Mutating a nanobody against a fungal cytochrome b5 heme-binding domain-containing protein

The target was a fungal cytochrome b5 heme-binding domain-containing protein, possibly a single domain of it: MVPPTTTKPPPKPSAKRGKVMLAPGHGPLDWANLKKSGQDLRGVDTLLRVTPSMLKEHRTRDDAWSAFNGKVYNVTSYLPYHPGGEKELMRVAGRDGSKLFALTHAWVNLDYMLDACLIGFLVPEP

The starting nanobody, numbered sequentially along the chain like the target, was: DVQLQASGGGSVQAGGSLRLSCVASQNIRNGDIMGWYRQVPGSQRERVALIMDDRTSYAGSVEGRFTISRDNAKNSIYLQMNNLKPEDSAVYYCRAYIGGDYWGQGTQVTVSS

Modelled complex:
């Protein structure tokens, strides 16, 4: 098991959004460093063809998958780093989150943010 | 077993282009996933691009510059690599999930400044 490598000095959280700050060590640079660390953020050894039924099995804080534009990501490790908070991202855990995120996160490049978390593709039920 | 034969690597100056090919020994069927990975010495192998049917996924570092495509009649996938950068230098491996998990032998890409 590779230990986490997000221990570099954290960037300061942005205060311009107001009142709530992410926990220390969970800023955007910390996420970028974690992605580059080689730590397993996917939790699977292969790529999967994921049905909606399979997706629904992964909807808890400790085991969260979501689909965006046909791609399925393990978002579990990203939850503490999400700028909108864990609660907002958990709204799409176990579900296709494409429409909700497009309405609320049009400026966020999810493919870039979650590229190290990709576990497969969303497919129809057989 | 499925055999994957990768080719098309070589040396190119920064800003240039290369096209990689990977031929599979079995037919590529609906739902099969294929793709390209790359590795520099001393680093873990990283995903570059994947394709399943008409769906593609790219690593953030190559999005907009690389294009994966496939030709089922030739049992092949391709990686068109444009605007190459020195950090793209690596051994590129074809990978296939075709009833099992298979890797090609790799083809070297070297990008000079």
């Amino acid at each position: 098991m590779v230990p986490p490598t997000t221990t570099k000095p954290p960037p300061k959280p942005s205060a311009k959004r107001g009142k709530v700050m992410l926990a220390p060590g969970h800023g955007p640079l910390d996420w970028a460093n974690l992605k580059k660390s080689g730590q397993d953020l996917r939790g699977v050894d292969t790529l999967l063809r994921v049905t909606p039924s399979m997706l629904k099995e992964h909807r808890t804080r400790d085991d969260a998958w979501s689909a965006f534009n046909g791609k399925v990501y393990n978002v579990t490790s990203y939850l503490p780093y999400h700028p909108g908070g864990e609660k907002e991202l958990m709204r799409v855990a176990g579900r296709d989150g494409s429409k909700l995120f497009a309405l609320t996160h049009a400026w966020v490049n999810l493919d870039y943010m979650l590229d190290a978390c990709l576990i497969g593709f969303l497919v129809p039920e057989p | 077993d499925v055999q994957l034969q990768a080719s098309g690597g070589g040396s190119v100056q920064a800003g240039g282009s290369l096209r990689l090919s990977c031929v599979a020994s079995q037919n590529i069927r609906n739902g099969d996933i294929m793709g390209w990975y790359r590795q520099v010495p001393g680093s873990q192998r990283e995903r570059v691009a994947l394709i399943m049917d008409d769906r593609t996924s790219y690593a953030g570092s190559v999005e907009g510059r690389f294009t994966i495509s496939r030709d089922n009649a030739k049992n092949s996938i391709y990686l068109q690599m444009n605007n190459l950068k020195p950090e793209d230098s690596a051994v590129y491996y074809c990978r296939a999930y075709i009833g099992g998990d298979y890797w090609g032998q790799g083809t070297q890409v070297t990008v000079s400044s």

All structures and binding effects below, however plausible, were computed rather than measured.

The first mutant carried Y97H, in CDR3, where the tyrosine lay against target T46 and L47. In this binder, Y97H was predicted to boost binding. The histidine kept both contacts and added a hydrogen bond to T46, probably because its smaller ring placed a nitrogen within reach. This mutant became the template, the best design so far and the basis for further mutations.

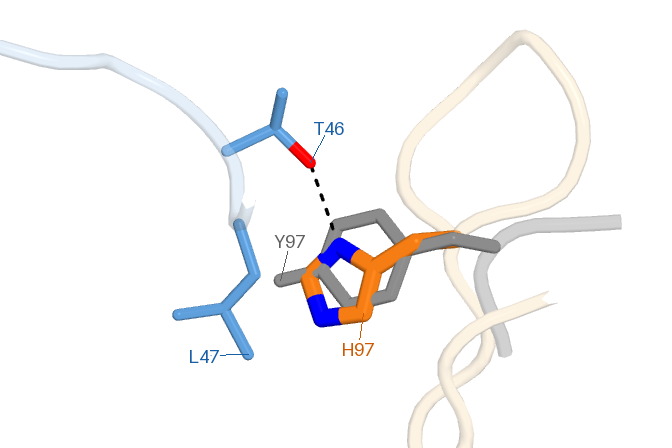
Y97H beside target T46 and L47, with the old side chain gray, the new one orange and target residues blue. Here and below, any dashes link polar atoms that lie close in one sampled model; some don't hold up in repeat predictions, and the text doesn't count them.

D53Y/T56S/S57G changed CDR2, where D53 and T56 had no steady contact and S57 grazed target K71, L118 and F121. The variant was predicted to bind far less avidly than the template. It could not be placed reliably on the target, and the three mutations could not be separated.

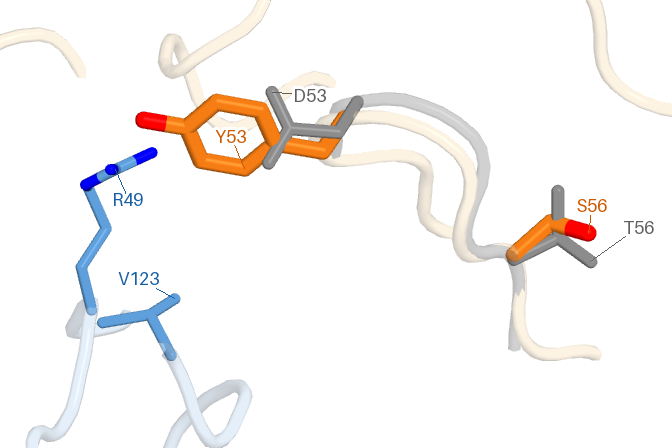
D53Y and T56S, overlaid on the template's pose, with target R49 and V123.

I33L/R55E/H97Y altered all three CDRs. Binder I33 rested on target L47 and F121, R55 lay on F121 and hydrogen-bonded to the L122 backbone, and H97 engaged T46 and L47. Predicted affinity fell sharply. No dependable binding mode emerged, perhaps because several established contacts were disturbed at once.

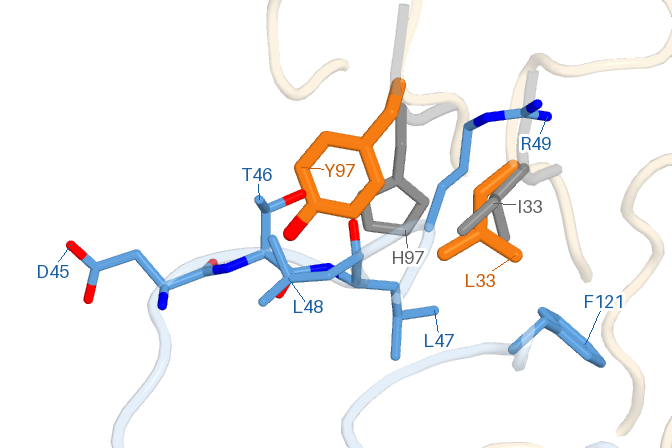
I33L and H97Y, overlaid on the template's pose, with target T46, L47, R49 and F121.

S57G was then tested alone, removing the side chain that brushed target K71, L118 and F121. Compared with the template, it produced much looser predicted binding, and its position on the target was uncertain. Such light contacts hardly explained the loss, though glycine may have made the backbone too flexible. This mutation could by itself have accounted for the earlier CDR2 result.

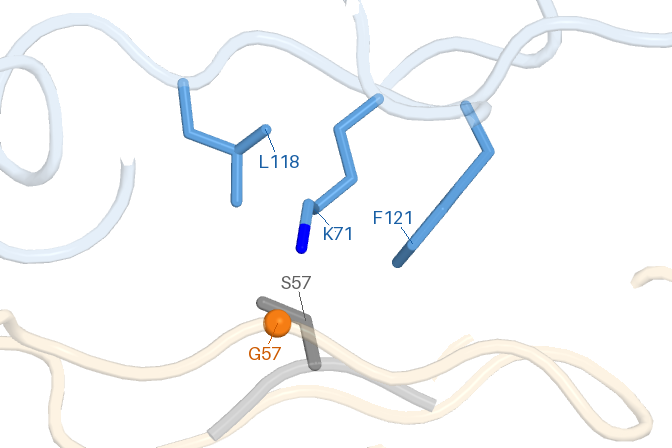
S57G with target K71, L118 and F121.

G31A/S57E/R95M changed that serine again, along with G31, whose backbone hydrogen-bonded to target R49, and R95, which just reached target D45. The combination was predicted to reduce binding greatly. Without a trustworthy model of the complex, no single mutation could be blamed.

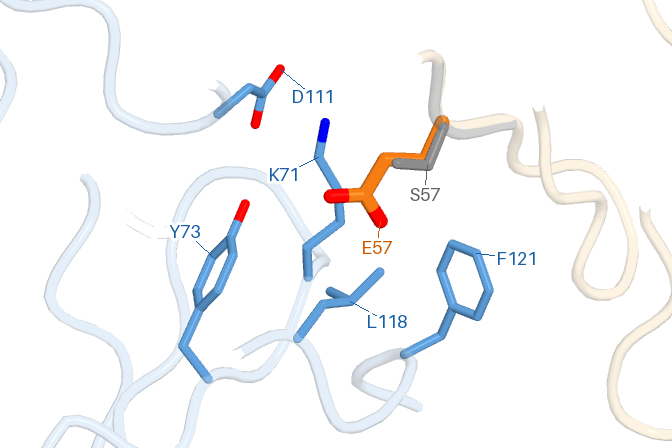
S57E, overlaid on the template's pose, with target K71, D111, L118 and F121.

S57K put a long, positive side chain in place of the serine near target K71, L118 and F121. This variant was expected to bind far less avidly than the template. It found no convincing pose, possibly because the lysine crowded the site and repelled K71.

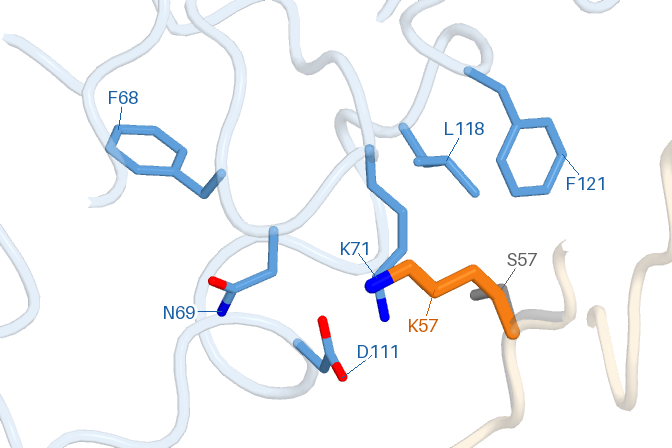
S57K, overlaid on the template's pose, with target K71, D111, L118 and F121.

S57T added only a methyl group to the same lightly touching serine. Computed affinity was essentially unchanged. The threonine skimmed the same target residues, plus D111, suggesting that a short polar side chain fitted here but the methyl added little. The template kept its serine.

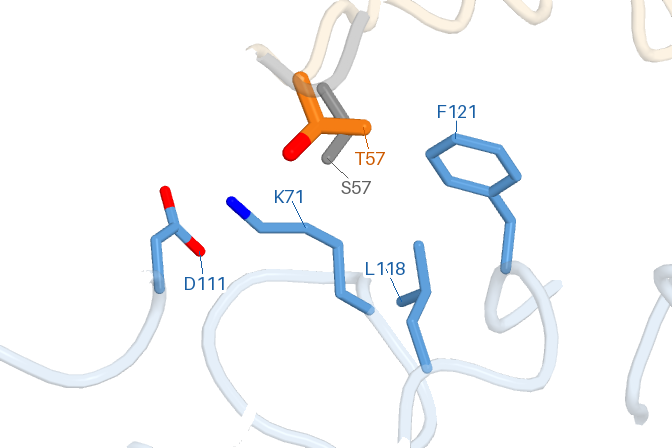
S57T with target K71, D111, L118 and F121.

M52I replaced a CDR2 methionine that nestled against target F121 and V123. It produced much looser predicted binding than the template, with no reliable placement. Both residues are hydrophobic, so shape probably mattered: isoleucine branches near the backbone and lacks methionine's flexible reach.

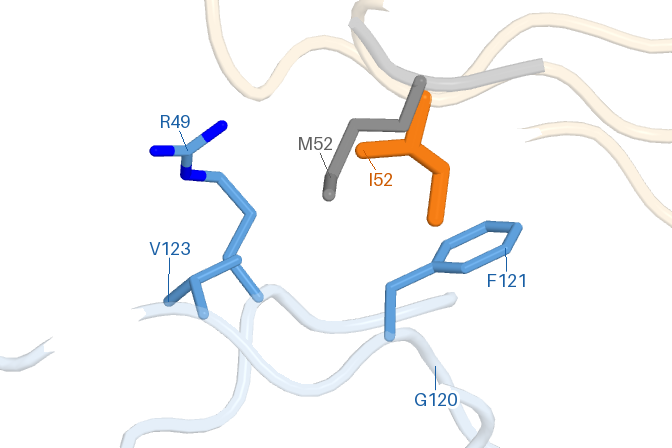
M52I, overlaid on the template's pose, with target R49, F121 and V123.

D101S removed a negative charge from CDR3, where the aspartate only grazed target T46. In this binder, it was predicted to boost binding greatly. The serine made no steady contact, so the gain may have come from relieving repulsion near target D45, or from sparing a charged group the cost of shedding water. Elsewhere, binder E63 no longer sat close to the like-charged target D111. The template now carried Y97H/D101S.

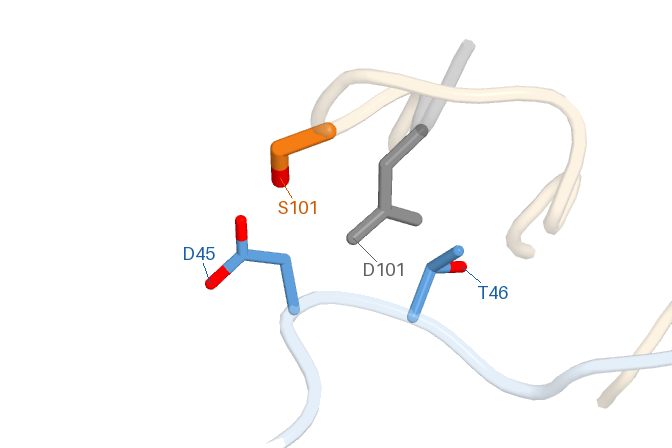
D101S with target D45 and T46.

M34L/S57D/R95T came next. In the new template, M34 had no steady target contact, S57 leaned on target F121, and R95 brushed target D45 and T46. The variant was predicted to bind more avidly than the template. D57 kept the F121 contact and formed a salt bridge with target K71, despite lying near the acidic D111, while L34 and T95 made no lasting contact.

The binder's framework R47 also traded its hold on target L118 and the D115 backbone for a salt bridge with D111, though this brought it near the positive K71. The backbone of binder G100 gained a hydrogen bond to target T46. The new charge pairs were a plausible cause, but no mutation was isolated, and all three entered the template.

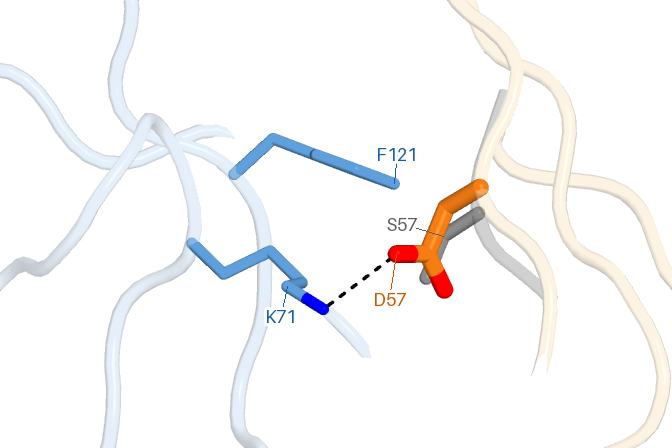
S57D with target K71 and F121.

G31S gave a side chain to the CDR1 glycine whose backbone bonded to target R49. Predicted affinity stayed about the same. The serine preserved that bond and also touched R49, apparently to little benefit, so the template retained glycine.

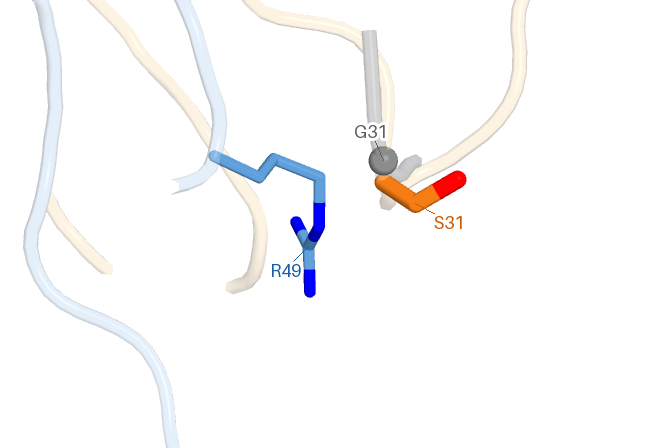
G31S with target R49.

S101K replaced a serine that, in the current template, rested on target T46. It produced looser predicted binding. The lysine still touched T46 but brought its charge close to target R42. With both R42 and D45 nearby, this spot seemed to suit a neutral residue better than either charge.

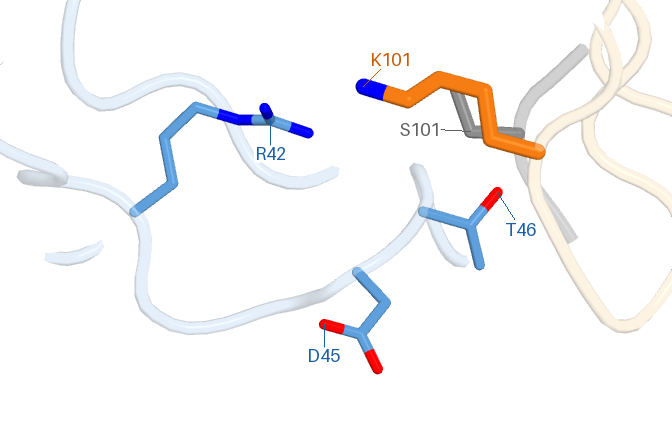
S101K with target R42, D45 and T46.

R55L exchanged the arginine that lay on target F121 and bonded to the L122 backbone. The mutation was predicted to reduce binding. Leucine touched target G70 and F121 but could not donate the hydrogen bond. The binder shifted, and its R47 lost the salt bridge to target D111. Hydrophobic contact alone was apparently not enough here.

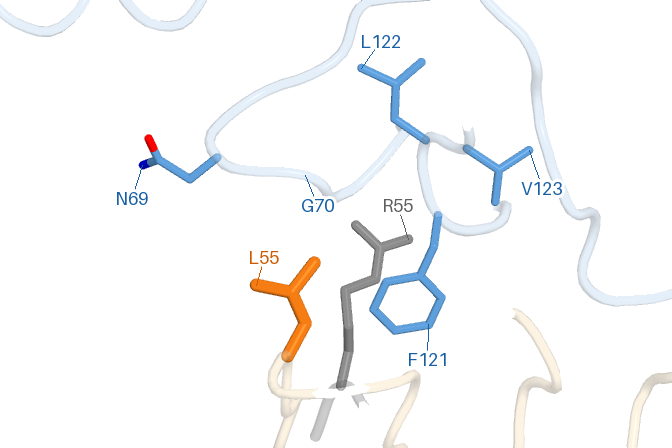
R55L with target G70, F121 and L122.

N30P/I33L/R55I changed N30, which had no steady contact, I33, which sat against target L47, L48 and F121, and R55 with its links to F121 and L122. The variant was expected to bind far less avidly than the template, and could not be positioned with confidence. Isoleucine could not replace arginine's hydrogen bond, but the CDR1 mutations may also have contributed.

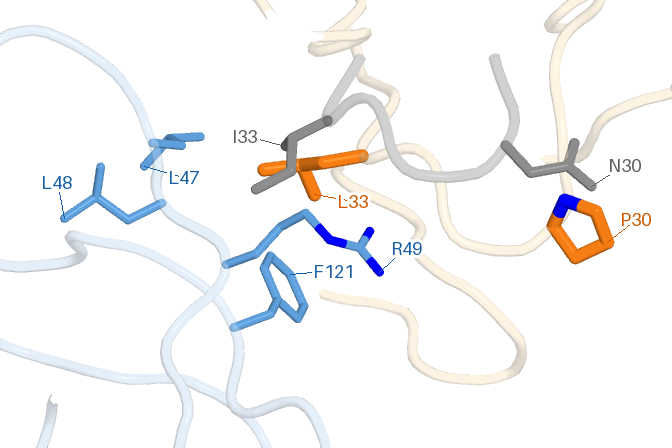
I33L and N30P with target L47, L48, R49 and F121.

S101Y put an aromatic ring in place of the serine beside target T46. Computed affinity dropped steeply. The tyrosine still met T46, but the salt bridges from binder R47 to target D111 and from binder D53 to target R49 disappeared. Its bulk may have unsettled the wider interface, implying that neutrality was not sufficient.

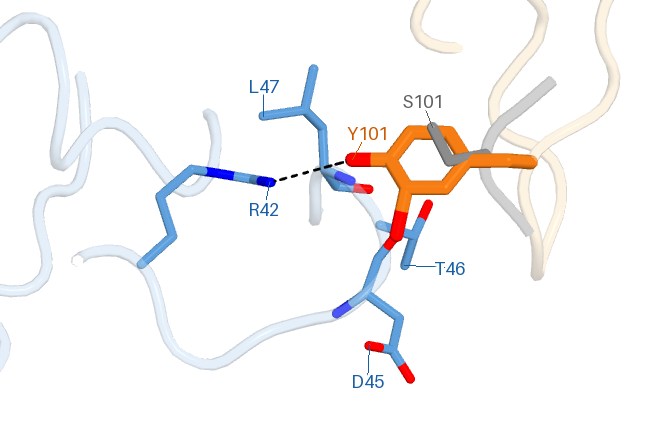
S101Y with target R42, D45, T46 and L47.

H97Y restored the original tyrosine. The histidine by now hydrogen-bonded to target T46 and the L47 backbone, besides resting on L47. The reversion produced looser predicted binding than the template. Tyrosine touched both residues but bonded to neither, and binder G100 and S101 lost their T46 contacts. Histidine thus seemed to help seat the surrounding CDR3 loop.

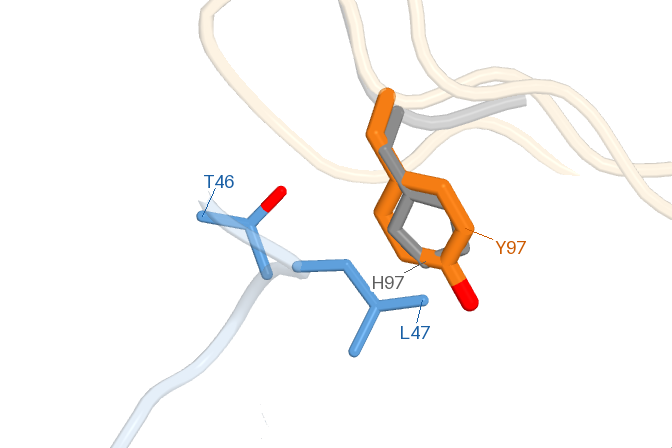
H97Y with target T46 and L47.

M52V shortened the methionine, which spanned target R49, F121 and V123. It was predicted to reduce binding greatly. Valine reached only F121, and the binder moved. Although binder D32 gained a salt bridge to target R49, the G31 bond to R49 and the R47 bridge to target D111 were lost. As with isoleucine, a branched side chain seemed unable to fill methionine's place.

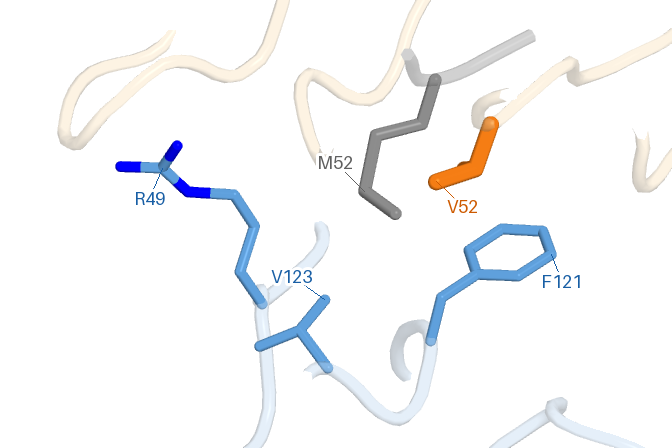
M52V with target R49, F121 and V123.

R55Q/D57E/H97Y altered three polar contacts: R55 to the target L122 backbone, D57 to K71, and H97 to T46 and L47. The variant was expected to bind far less avidly than the template. All three new residues touched the target, but none kept those bonds, and binder R47 and D53 lost their bridges to target D111 and R49. H97Y had been unfavorable alone, and the other mutations probably deepened the loss. Even glutamate, with aspartate's charge, did not pair with K71 here.

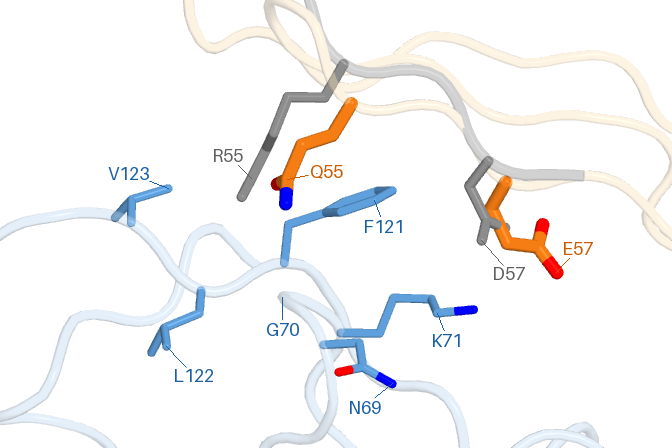
R55Q and D57E with target K71, F121 and L122.

D53W/R55F/G100T replaced D53, which formed a salt bridge with target R49, R55, which engaged F121 and L122, and G100, whose backbone bonded to T46. Predicted affinity was greatly reduced. Neither aromatic residue found a steady contact, and T100 only skimmed T46. New hydrogen bonds from binder S101 to target T46 and the D45 backbone apparently did not compensate.

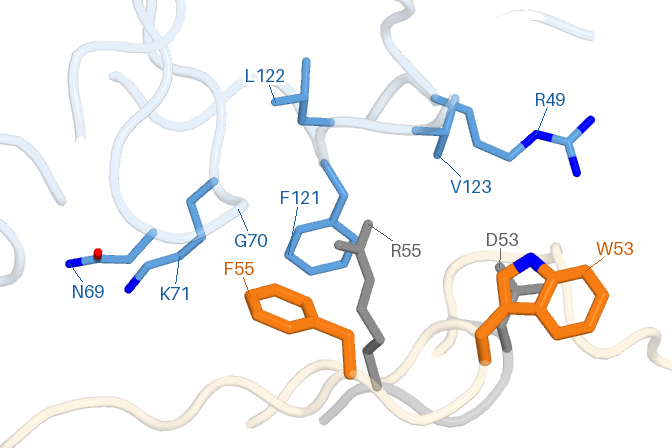
R55F and D53W with target R49, F121 and L122.

The best design overall carried M34L/S57D/R95T/Y97H/D101S. It had a confidently modelled interface and was predicted to bind far better than the starting nanobody: DVQLQASGGGSVQAGGSLRLSCVASQNIRNGDILGWYRQVPGSQRERVALIMDDRTDYAGSVEGRFTISRDNAKNSIYLQMNNLKPEDSAVYYCTAHIGGSYWGQGTQVTVSS

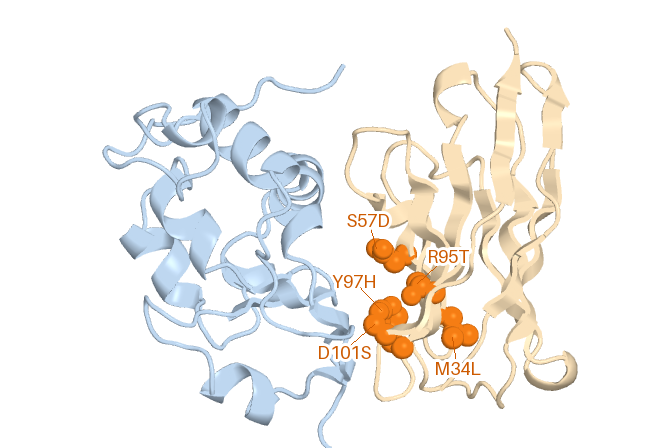
The final complex, with the target pale blue, the binder pale orange and side chains that differ from the start as orange spheres.

The predictions favored a hydrophobic core surrounded by well-placed polar groups. Binder I33 and L50 covered target L47 and F121, while the long, unbranched M52 reached across R49, F121 and V123. Around them, the preferred residues were arginine at binder position 55, bonding to the target L122 backbone, and histidine at 97, bonding to T46 and L47. The backbones of binder G31 and G100 bonded to target R49 and T46, respectively.

The favored design also matched charges, pairing binder D53 with target R49, D57 with K71, and framework R47 with D111 and D115. Position 57 suited a short polar residue, although aspartate was tested only in combination, and position 101 suited a small neutral one. The predictions argued against branched replacements for M52, glycine or lysine at 57, charge or bulk at 101, and giving up the hydrogen bonds at 55 and 97 for hydrophobic contact alone.